Side-chain substitutions in a minibinder against a Clostridium nucleotide kinase

The target was a nucleotide kinase from Clostridium, with this sequence: MYKNIFITGKIQCGKSTLVNKILNELTISYSGYRTLPYYENEKKSGYYIEGVNLRSKLKDKISRNTSLEKCIVLAKGFDITGVNILKRSIEDEMSKIILLDEVGILEKCCPKFIELINKCLDSKKIVIGVLKKKDDEFLKRISERKDTFIIDIEKSTDEEREIMKKRIVEYIEYIKNVFRGIEILDN

The minibinder started out as: MKLKGGKTKKELREDLEEFIRLQQKLLEILEDQFKNGITEPTKKEYSRIEKKAKKIAKRINKAL

Structure prediction before any mutation:
Amino acid sequence: MYKNIFITGKIQCGKSTLVNKILNELTISYSGYRTLPYYENEKKSGYYIEGVNLRSKLKDKISRNTSLEKCIVLAKGFDITGVNILKRSIEDEMSKIILLDEVGILEKCCPKFIELINKCLDSKKIVIGVLKKKDDEFLKRISERKDTFIIDIEKSTDEEREIMKKRIVEYIEYIKNVFRGIEILDN
Amino acid sequence: MKLKGGKTKKELREDLEEFIRLQQKLLEILEDQFKNGITEPTKKEYSRIEKKAKKIAKRINKAL
Repeated sequence: MYKNIFITGKIQCGKSTLVNKILNELTISYSGYRTLPYYENEKKSGYYIEGVNLRSKLKDKISRNTSLEKCIVLAKGFDITGVNILKRSIEDEMSKIILLDEVGILEKCCPKFIELINKCLDSKKIVIGVLKKKDDEFLKRISERKDTFIIDIEKSTDEEREIMKKRIVEYIEYIKNVFRGIEILDN
Repeated sequence: MKLKGGKTKKELREDLEEFIRLQQKLLEILEDQFKNGITEPTKKEYSRIEKKAKKIAKRINKAL
């Protein structure tokens, strides 16, 4: 059964926008994280991770751009703050969905965070997220999971995205109800 | 909890599992249509599966 749903496509093709539209149409509470750019003097200086719909405000930088068109991974942002966000998201009794926006390649050197990503995917909770489009073994392993549905929106029209949004919303509401029905039968 | 209409717990579980299997197939057809274009065969297949899923959903709802 698909319980993990990821939107993928090239940078700036509207992945997070579509995920946010899906989450806004659902009647189901969610937690998890977003990764967002931060700016210094109107120039993008890196990214930070931020928890969503959690009691504590959890936010930390995960990368910093350098003047050489390179970036430095700020591993504590993933392995401390990111891990705390995911642990709380798994443990939160109110939310039934975990948002993972974005799962990319920077975190590859952060084994504790990777472990918690896999724990979210293996959990009983529904995962909705954004998967970076890149030829990478970590991302490939996620996309090849039998419980995971990936859809690439890079070449889709606005009308096609609206259909996809409606179908994904319906699917998530259905599997939530099926999980509840099975749980009742087993108890 | 006692199920309505004489339906067993096993029968309800089978209907829930089949319903989800059909929903997964609808997602797979949708992905195929996005990759390869919408064709009349895939439109017909989608509609047939959707109708089957609606019948099962009605059966599930009556048992609860």

Every structure and every effect of a substitution described here was predicted by computation, and none was measured.

We begin with Q24L, L30Y and F34V, in the binder's first helix. This variant was predicted to fall far short of the baseline, meaning the best design so far, here the starting one. Originally, Q24 hydrogen-bonded to the backbone of target M1, L30 lay against target I163 and R167, and F34 against target E160 and M164. The variant could not be placed reliably on the target, so no particular contact could be blamed.

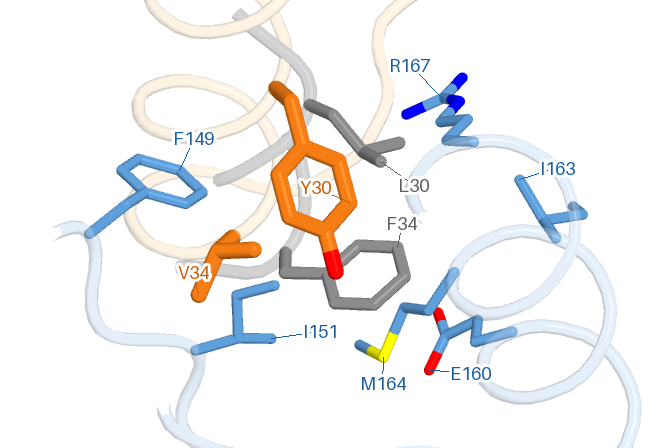
L30Y and F34V near target F149, I151, E160, I163, M164 and R167, with old side chains gray, new ones orange and target residues blue. Each close-up shows one of several predicted models, with close polar atoms joined by dashes; the description keeps to bonds found in a majority of the models.

Relative to the baseline, L30E with F34K was expected to bind far worse. Again, no dependable arrangement emerged. Both substitutions put charges where nonpolar side chains had covered target I163 and M164, which may have made that surface costly to bury.

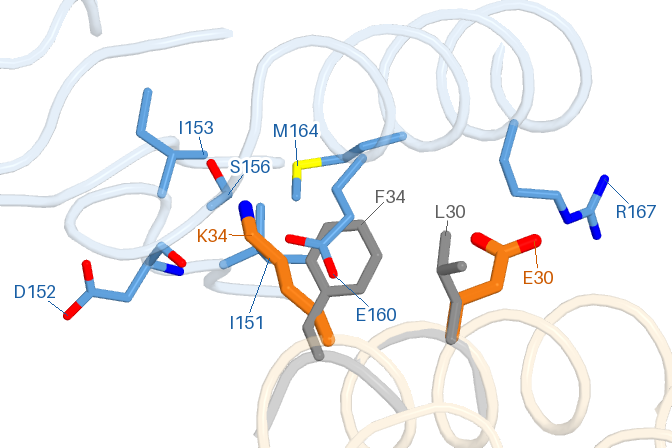
F34K and L30E, laid onto the earlier design's pose, near target I151, E160, M164 and R167.

The variant with I20V and Q23W was predicted to bind less avidly than the baseline. The shorter valine kept target M1 but no longer reached I175 or V178. Tryptophan lay against target E170, Y171 and Y174, giving up glutamine's hydrogen bonds to R167. The whole binder shifted too, and either substitution could have been responsible.

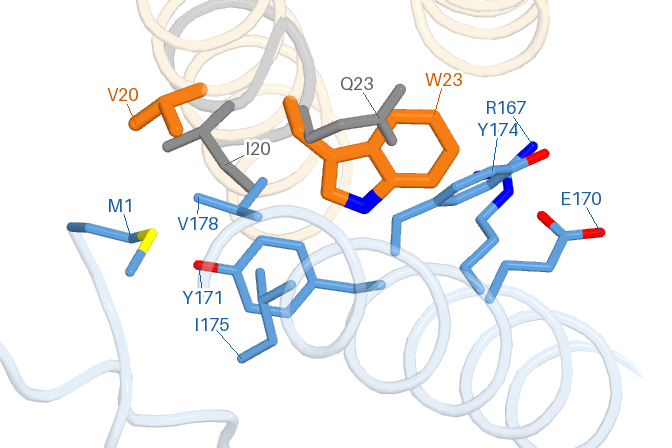
Q23W and I20V with target M1, R167, E170, Y171, Y174, I175 and V178.

Next came Q24F with Y46W, and the modelled binder underperformed the baseline. Phenylalanine still touched target M1, Y2 and Y171, but could not hydrogen-bond to the M1 backbone. Position 46, in the binder's second helix, only grazed target R167 before and after, so the missing bond seemed the likelier cause.

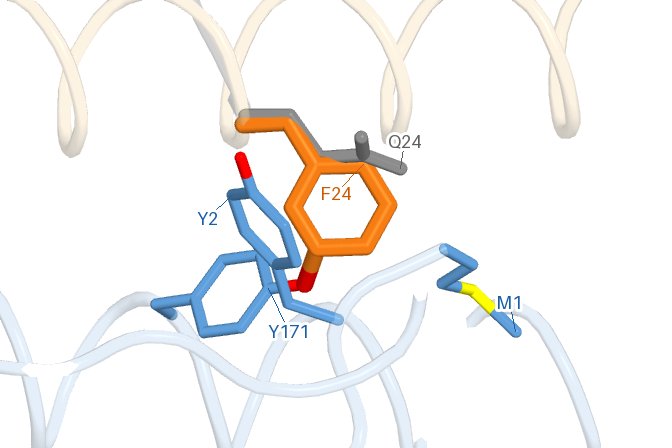
Q24F with target M1, Y2 and Y171.

Against the baseline, R13V, Q23W and E31F together were computed to bind far worse. Valine touched target L185 but forfeited the salt bridge to D186, and tryptophan again lost the hydrogen bonds to target R167. F31 reached target I151 as well as F149, while binder E50 came near the similarly charged target E170. The added packing apparently did not repay the polar losses.

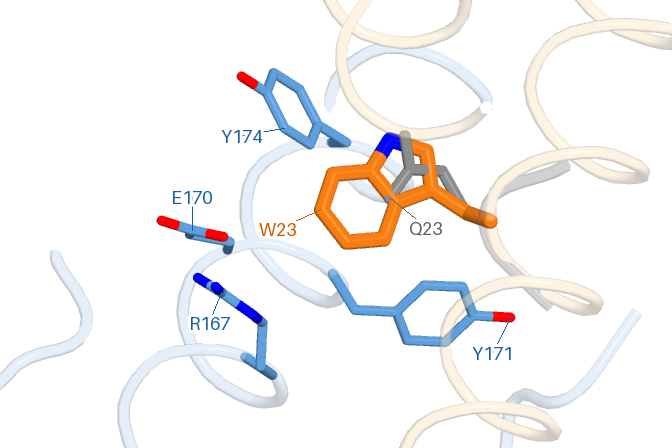
Q23W with target R167, E170, Y171 and Y174.

The F34L variant was predicted to bind more avidly than the baseline. Leucine, late in the first helix, kept the contacts with target E160 and M164 and added I151. A smaller, branched side chain may have fitted there more easily than a flat ring. F34L was carried forward.

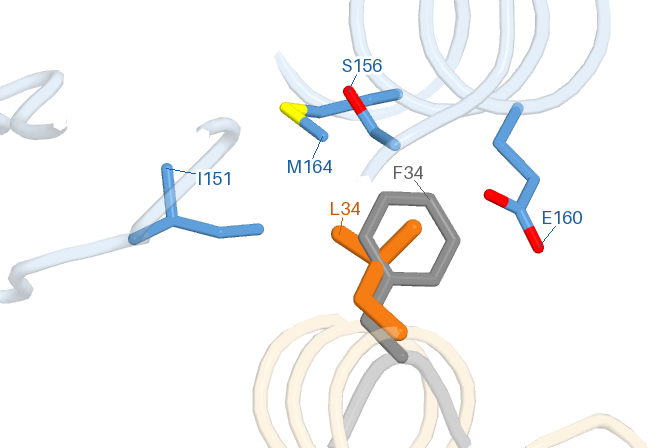
F34L with target I151, S156, E160 and M164.

With K9W, the modelled binder performed like this new baseline, which stayed in place. Lysine and tryptophan both rested on target L185, suggesting that a large ring offered little extra so early in the first helix.

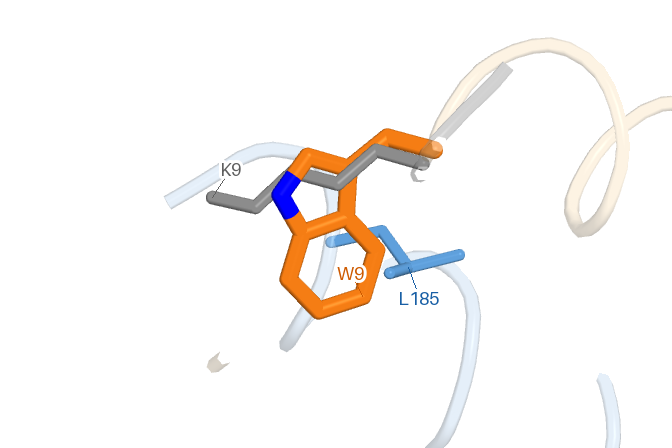
K9W beside target L185.

Relative to the baseline, Q24D with E31S was expected to bind better. Aspartate kept the hydrogen bond to the backbone of target M1, lost one to the Y2 backbone and gained one to Y171, whose hydroxyl is a natural partner for a carboxylate. Serine stayed on target F149 but let go of I151. The new bond was a plausible contributor, although neither substitution was tested alone. Both joined the baseline.

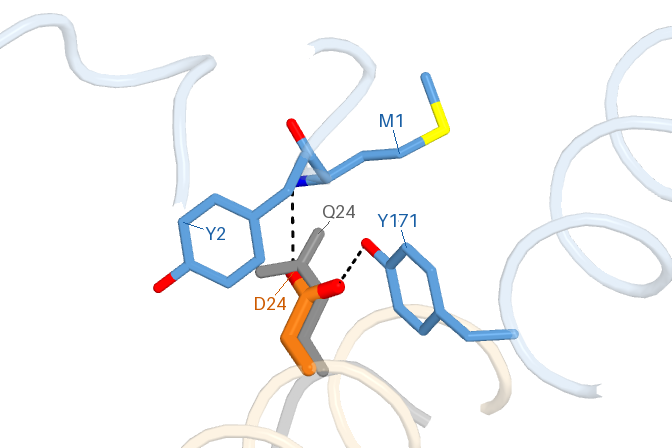
Q24D with target M1, Y2 and Y171.

The L34N variant was predicted to bind about as well as the baseline. Where leucine had touched target E160 and M164, asparagine touched I151 and M164 and hydrogen-bonded to S156 and the backbone of D152. Those bonds may have offset packing lost elsewhere, including that of binder L30 on target I163. Leucine stayed.

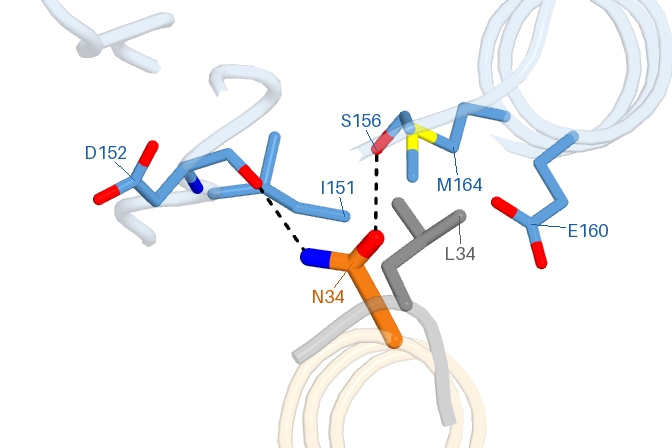
L34N with target I151, D152, S156, E160 and M164.

When F19V was assessed, the modelled binder underperformed the baseline. Valine, in the middle of the first helix, still met target Y174, but binder I20 lost target Y174 and I175, and binder Q23 lost a hydrogen bond to target R167. Perhaps so short a side chain supported the neighbouring contacts less well.

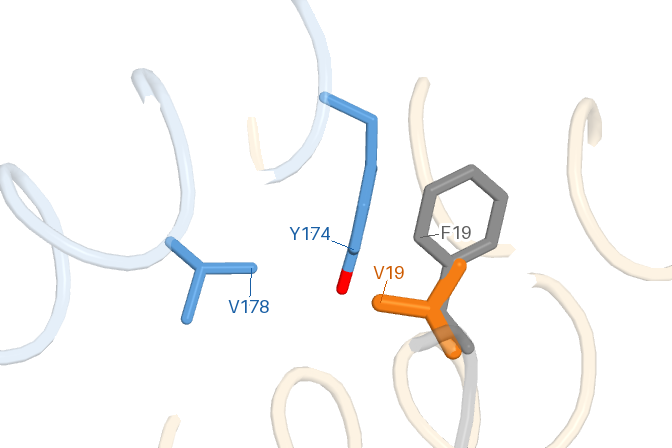
F19V with target Y174 and V178.

Compared with the baseline, the combination of L16I, Q23N and L27K was computed to bind worse. Isoleucine added target I182, but the shorter asparagine lost R167 and Y174, keeping only Y171. Lysine gave up leucine's contact with target Y171, touching Y2 and F149 and hydrogen-bonding to the T148 backbone. The binder moved and lost its salt bridge to target D186, so the cost could not be traced to one substitution.

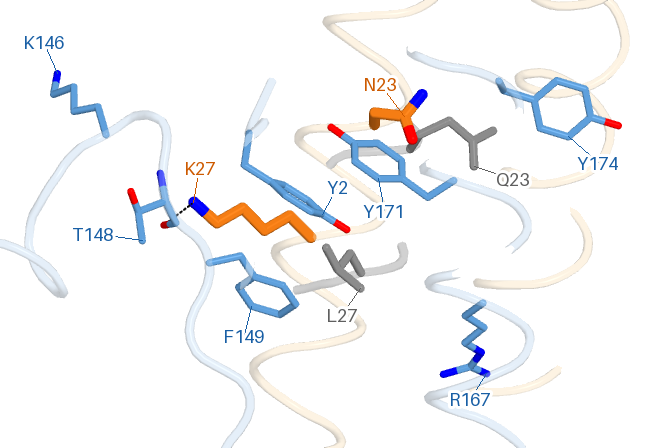
L27K and Q23N with target Y2, T148, F149, R167, Y171 and Y174.

The variant with L12V, F19Q and Y46H was predicted to bind more avidly than the baseline. Valine kept target L185, and glutamine lay along target Y174 while also reaching V178, so position 19 did not require a ring. Histidine hydrogen-bonded to target R167, which tyrosine had only brushed, as binder Q23 lost a bond to that arginine. Binder K9 also gained a hydrogen bond to the backbone of target L185. All three substitutions were kept, their individual shares unknown.

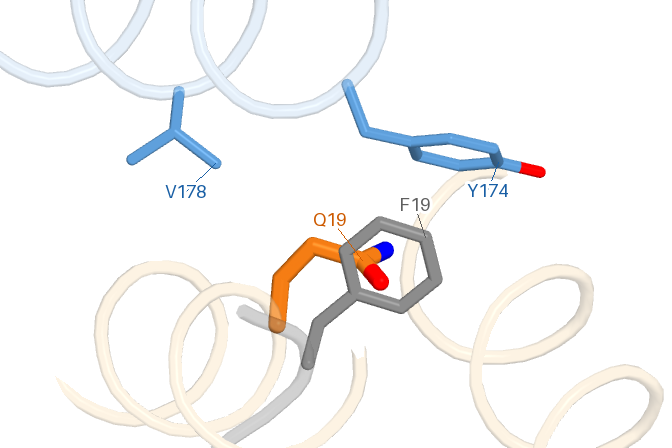
F19Q with target Y174 and V178.

Then came N61D, and the modelled binder matched the baseline. Neither side chain at this second-helix position made lasting contact with the target, which probably explained why the added charge mattered little. Asparagine remained.

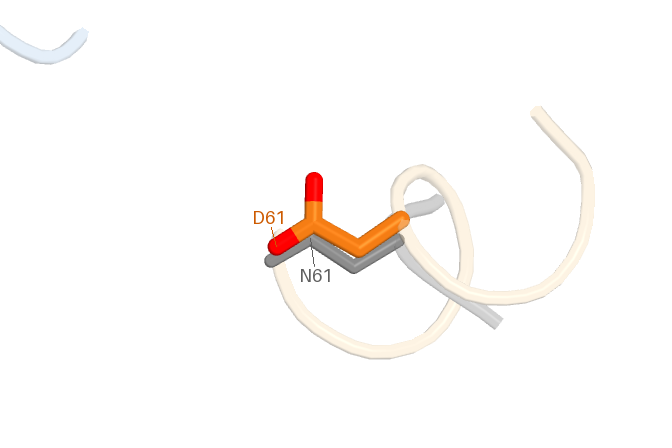
N61D, with no target residue close enough to be drawn.

Relative to the baseline, I20F, Q33E and L64T together were expected to bind far worse. Phenylalanine kept isoleucine's partners and added target F179 and I182, and glutamate turned a hydrogen bond with target R167 into a salt bridge. Threonine, at the binder's tail, hydrogen-bonded to target R180 but left G181 and L185. Binder D24 also lost its bond to target Y171, and binder K9 its bond to target L185. The bulky ring or the altered tail may have unsettled the fit, though the contacts did not clearly explain so large a drop.

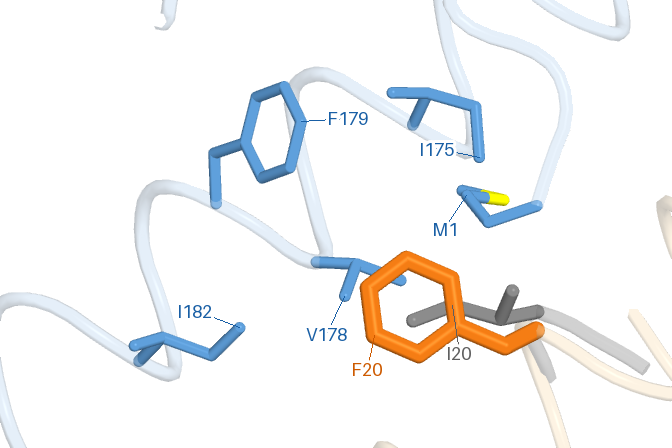
I20F with target M1, I175, V178, F179 and I182.

The A57L variant was predicted to bind about as well as the baseline. Alanine, in the second helix, had scarcely reached target Y174, whereas leucine rested on both Y174 and N177. That extra contact brought no evident benefit, and the substitution was not kept.

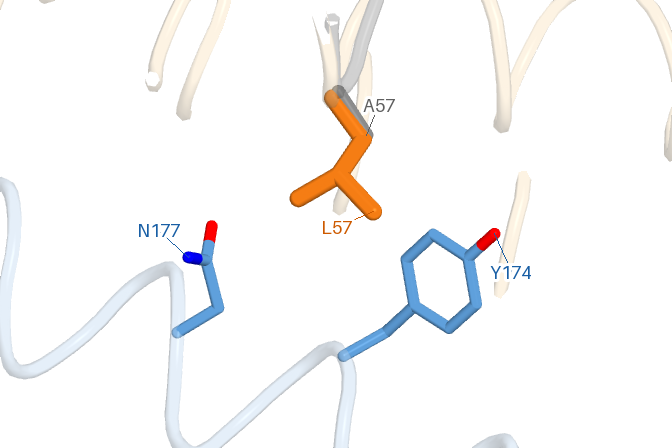
A57L with target Y174 and N177.

With M1S and H46Y, the modelled binder performed on a par with the baseline. The binder's own first residue had no stable target partner in either form. Restoring tyrosine kept the packing against target R167 without the hydrogen bond, suggesting that this bond was not essential to the earlier gain. The baseline was unchanged.

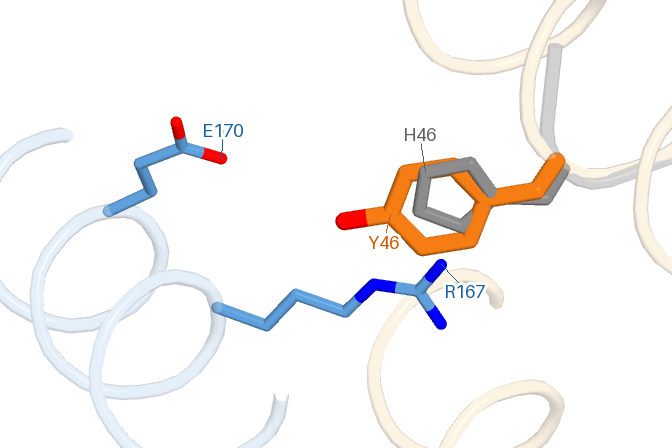
H46Y with target R167 and E170.

Against the baseline, L3V, L26D and K54Y together were computed to bind about the same. Binder positions 3 and 54 still only skimmed target L185 and Y174, respectively. Aspartate formed a salt bridge and a backbone hydrogen bond with target R167, where leucine by then had no steady contact. The cost of taking those charges out of water may have cancelled the benefit. None was retained.

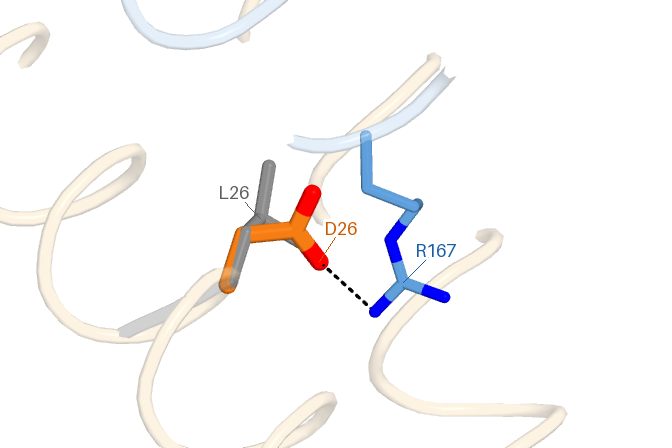
L26D beside target R167.

The R13M variant was predicted to bind about as avidly as the baseline. Methionine lost the salt bridge to target D186, kept L185 and added I182. Nonpolar packing could apparently stand in for the charge pair at this first-helix position. Arginine stayed.

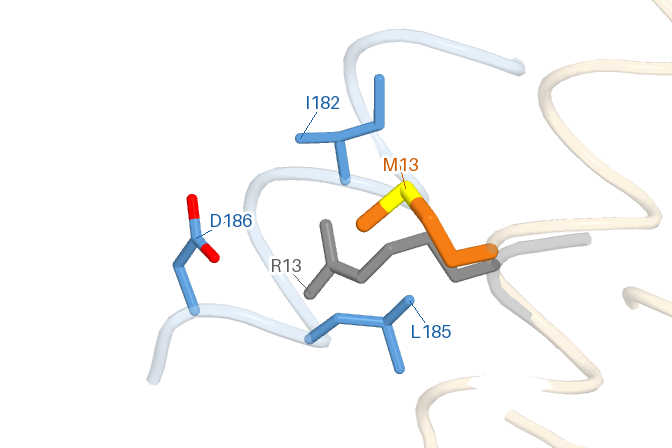
R13M with target I182, L185 and D186.

The best design overall carried L12V, F19Q, Q24D, S in place of E at position 31 (E31S), F34L and Y46H. It was predicted to bind far better than the start, with a confidently modelled interface, and its sequence was: MKLKGGKTKKEVREDLEEQIRLQDKLLEILSDQLKNGITEPTKKEHSRIEKKAKKIAKRINKAL

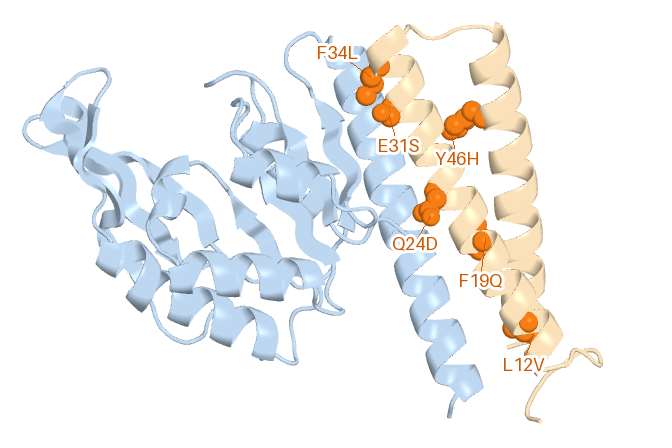
The whole final complex, with the target pale blue, the binder pale orange and side chains that differ from the start as orange spheres.

So what did this target want from a binder? The predictions favored a first helix that carried most of the interface on medium-sized nonpolar side chains. Binder L16 and I20 covered the patch around target I175, V178 and I182, binder L27 met target F149 and Y171, and binder L30 and L34 gathered around target M164. Binder K9, V12, R13 and the terminal L64 surrounded target L185. Several of these positions were changed only in combination, so their individual needs remained inferences.

The predictions also favored well-placed polar side chains: aspartate at 24, bonding to target Y171 and the M1 backbone, together with a small serine at 31, and glutamines at 19 and 23, long enough to lie along target Y174. Binder Q33 and H46 engaged target R167, though tyrosine seemed to serve equally at 46. Two other positions accepted either kind of chemistry, with leucine or asparagine at 34 and arginine or methionine at 13.

What the predictions disfavored was valine at 19, and combinations that put aromatic rings at 20, 23 or 24, replaced L30 and F34 together, or shortened Q23 while placing lysine at 27. Extra bulk at 9 or 57 made little difference. More contact alone did not reliably improve predicted binding; the gains came in variants whose smaller side chains kept most of their target partners, with some finding new ones.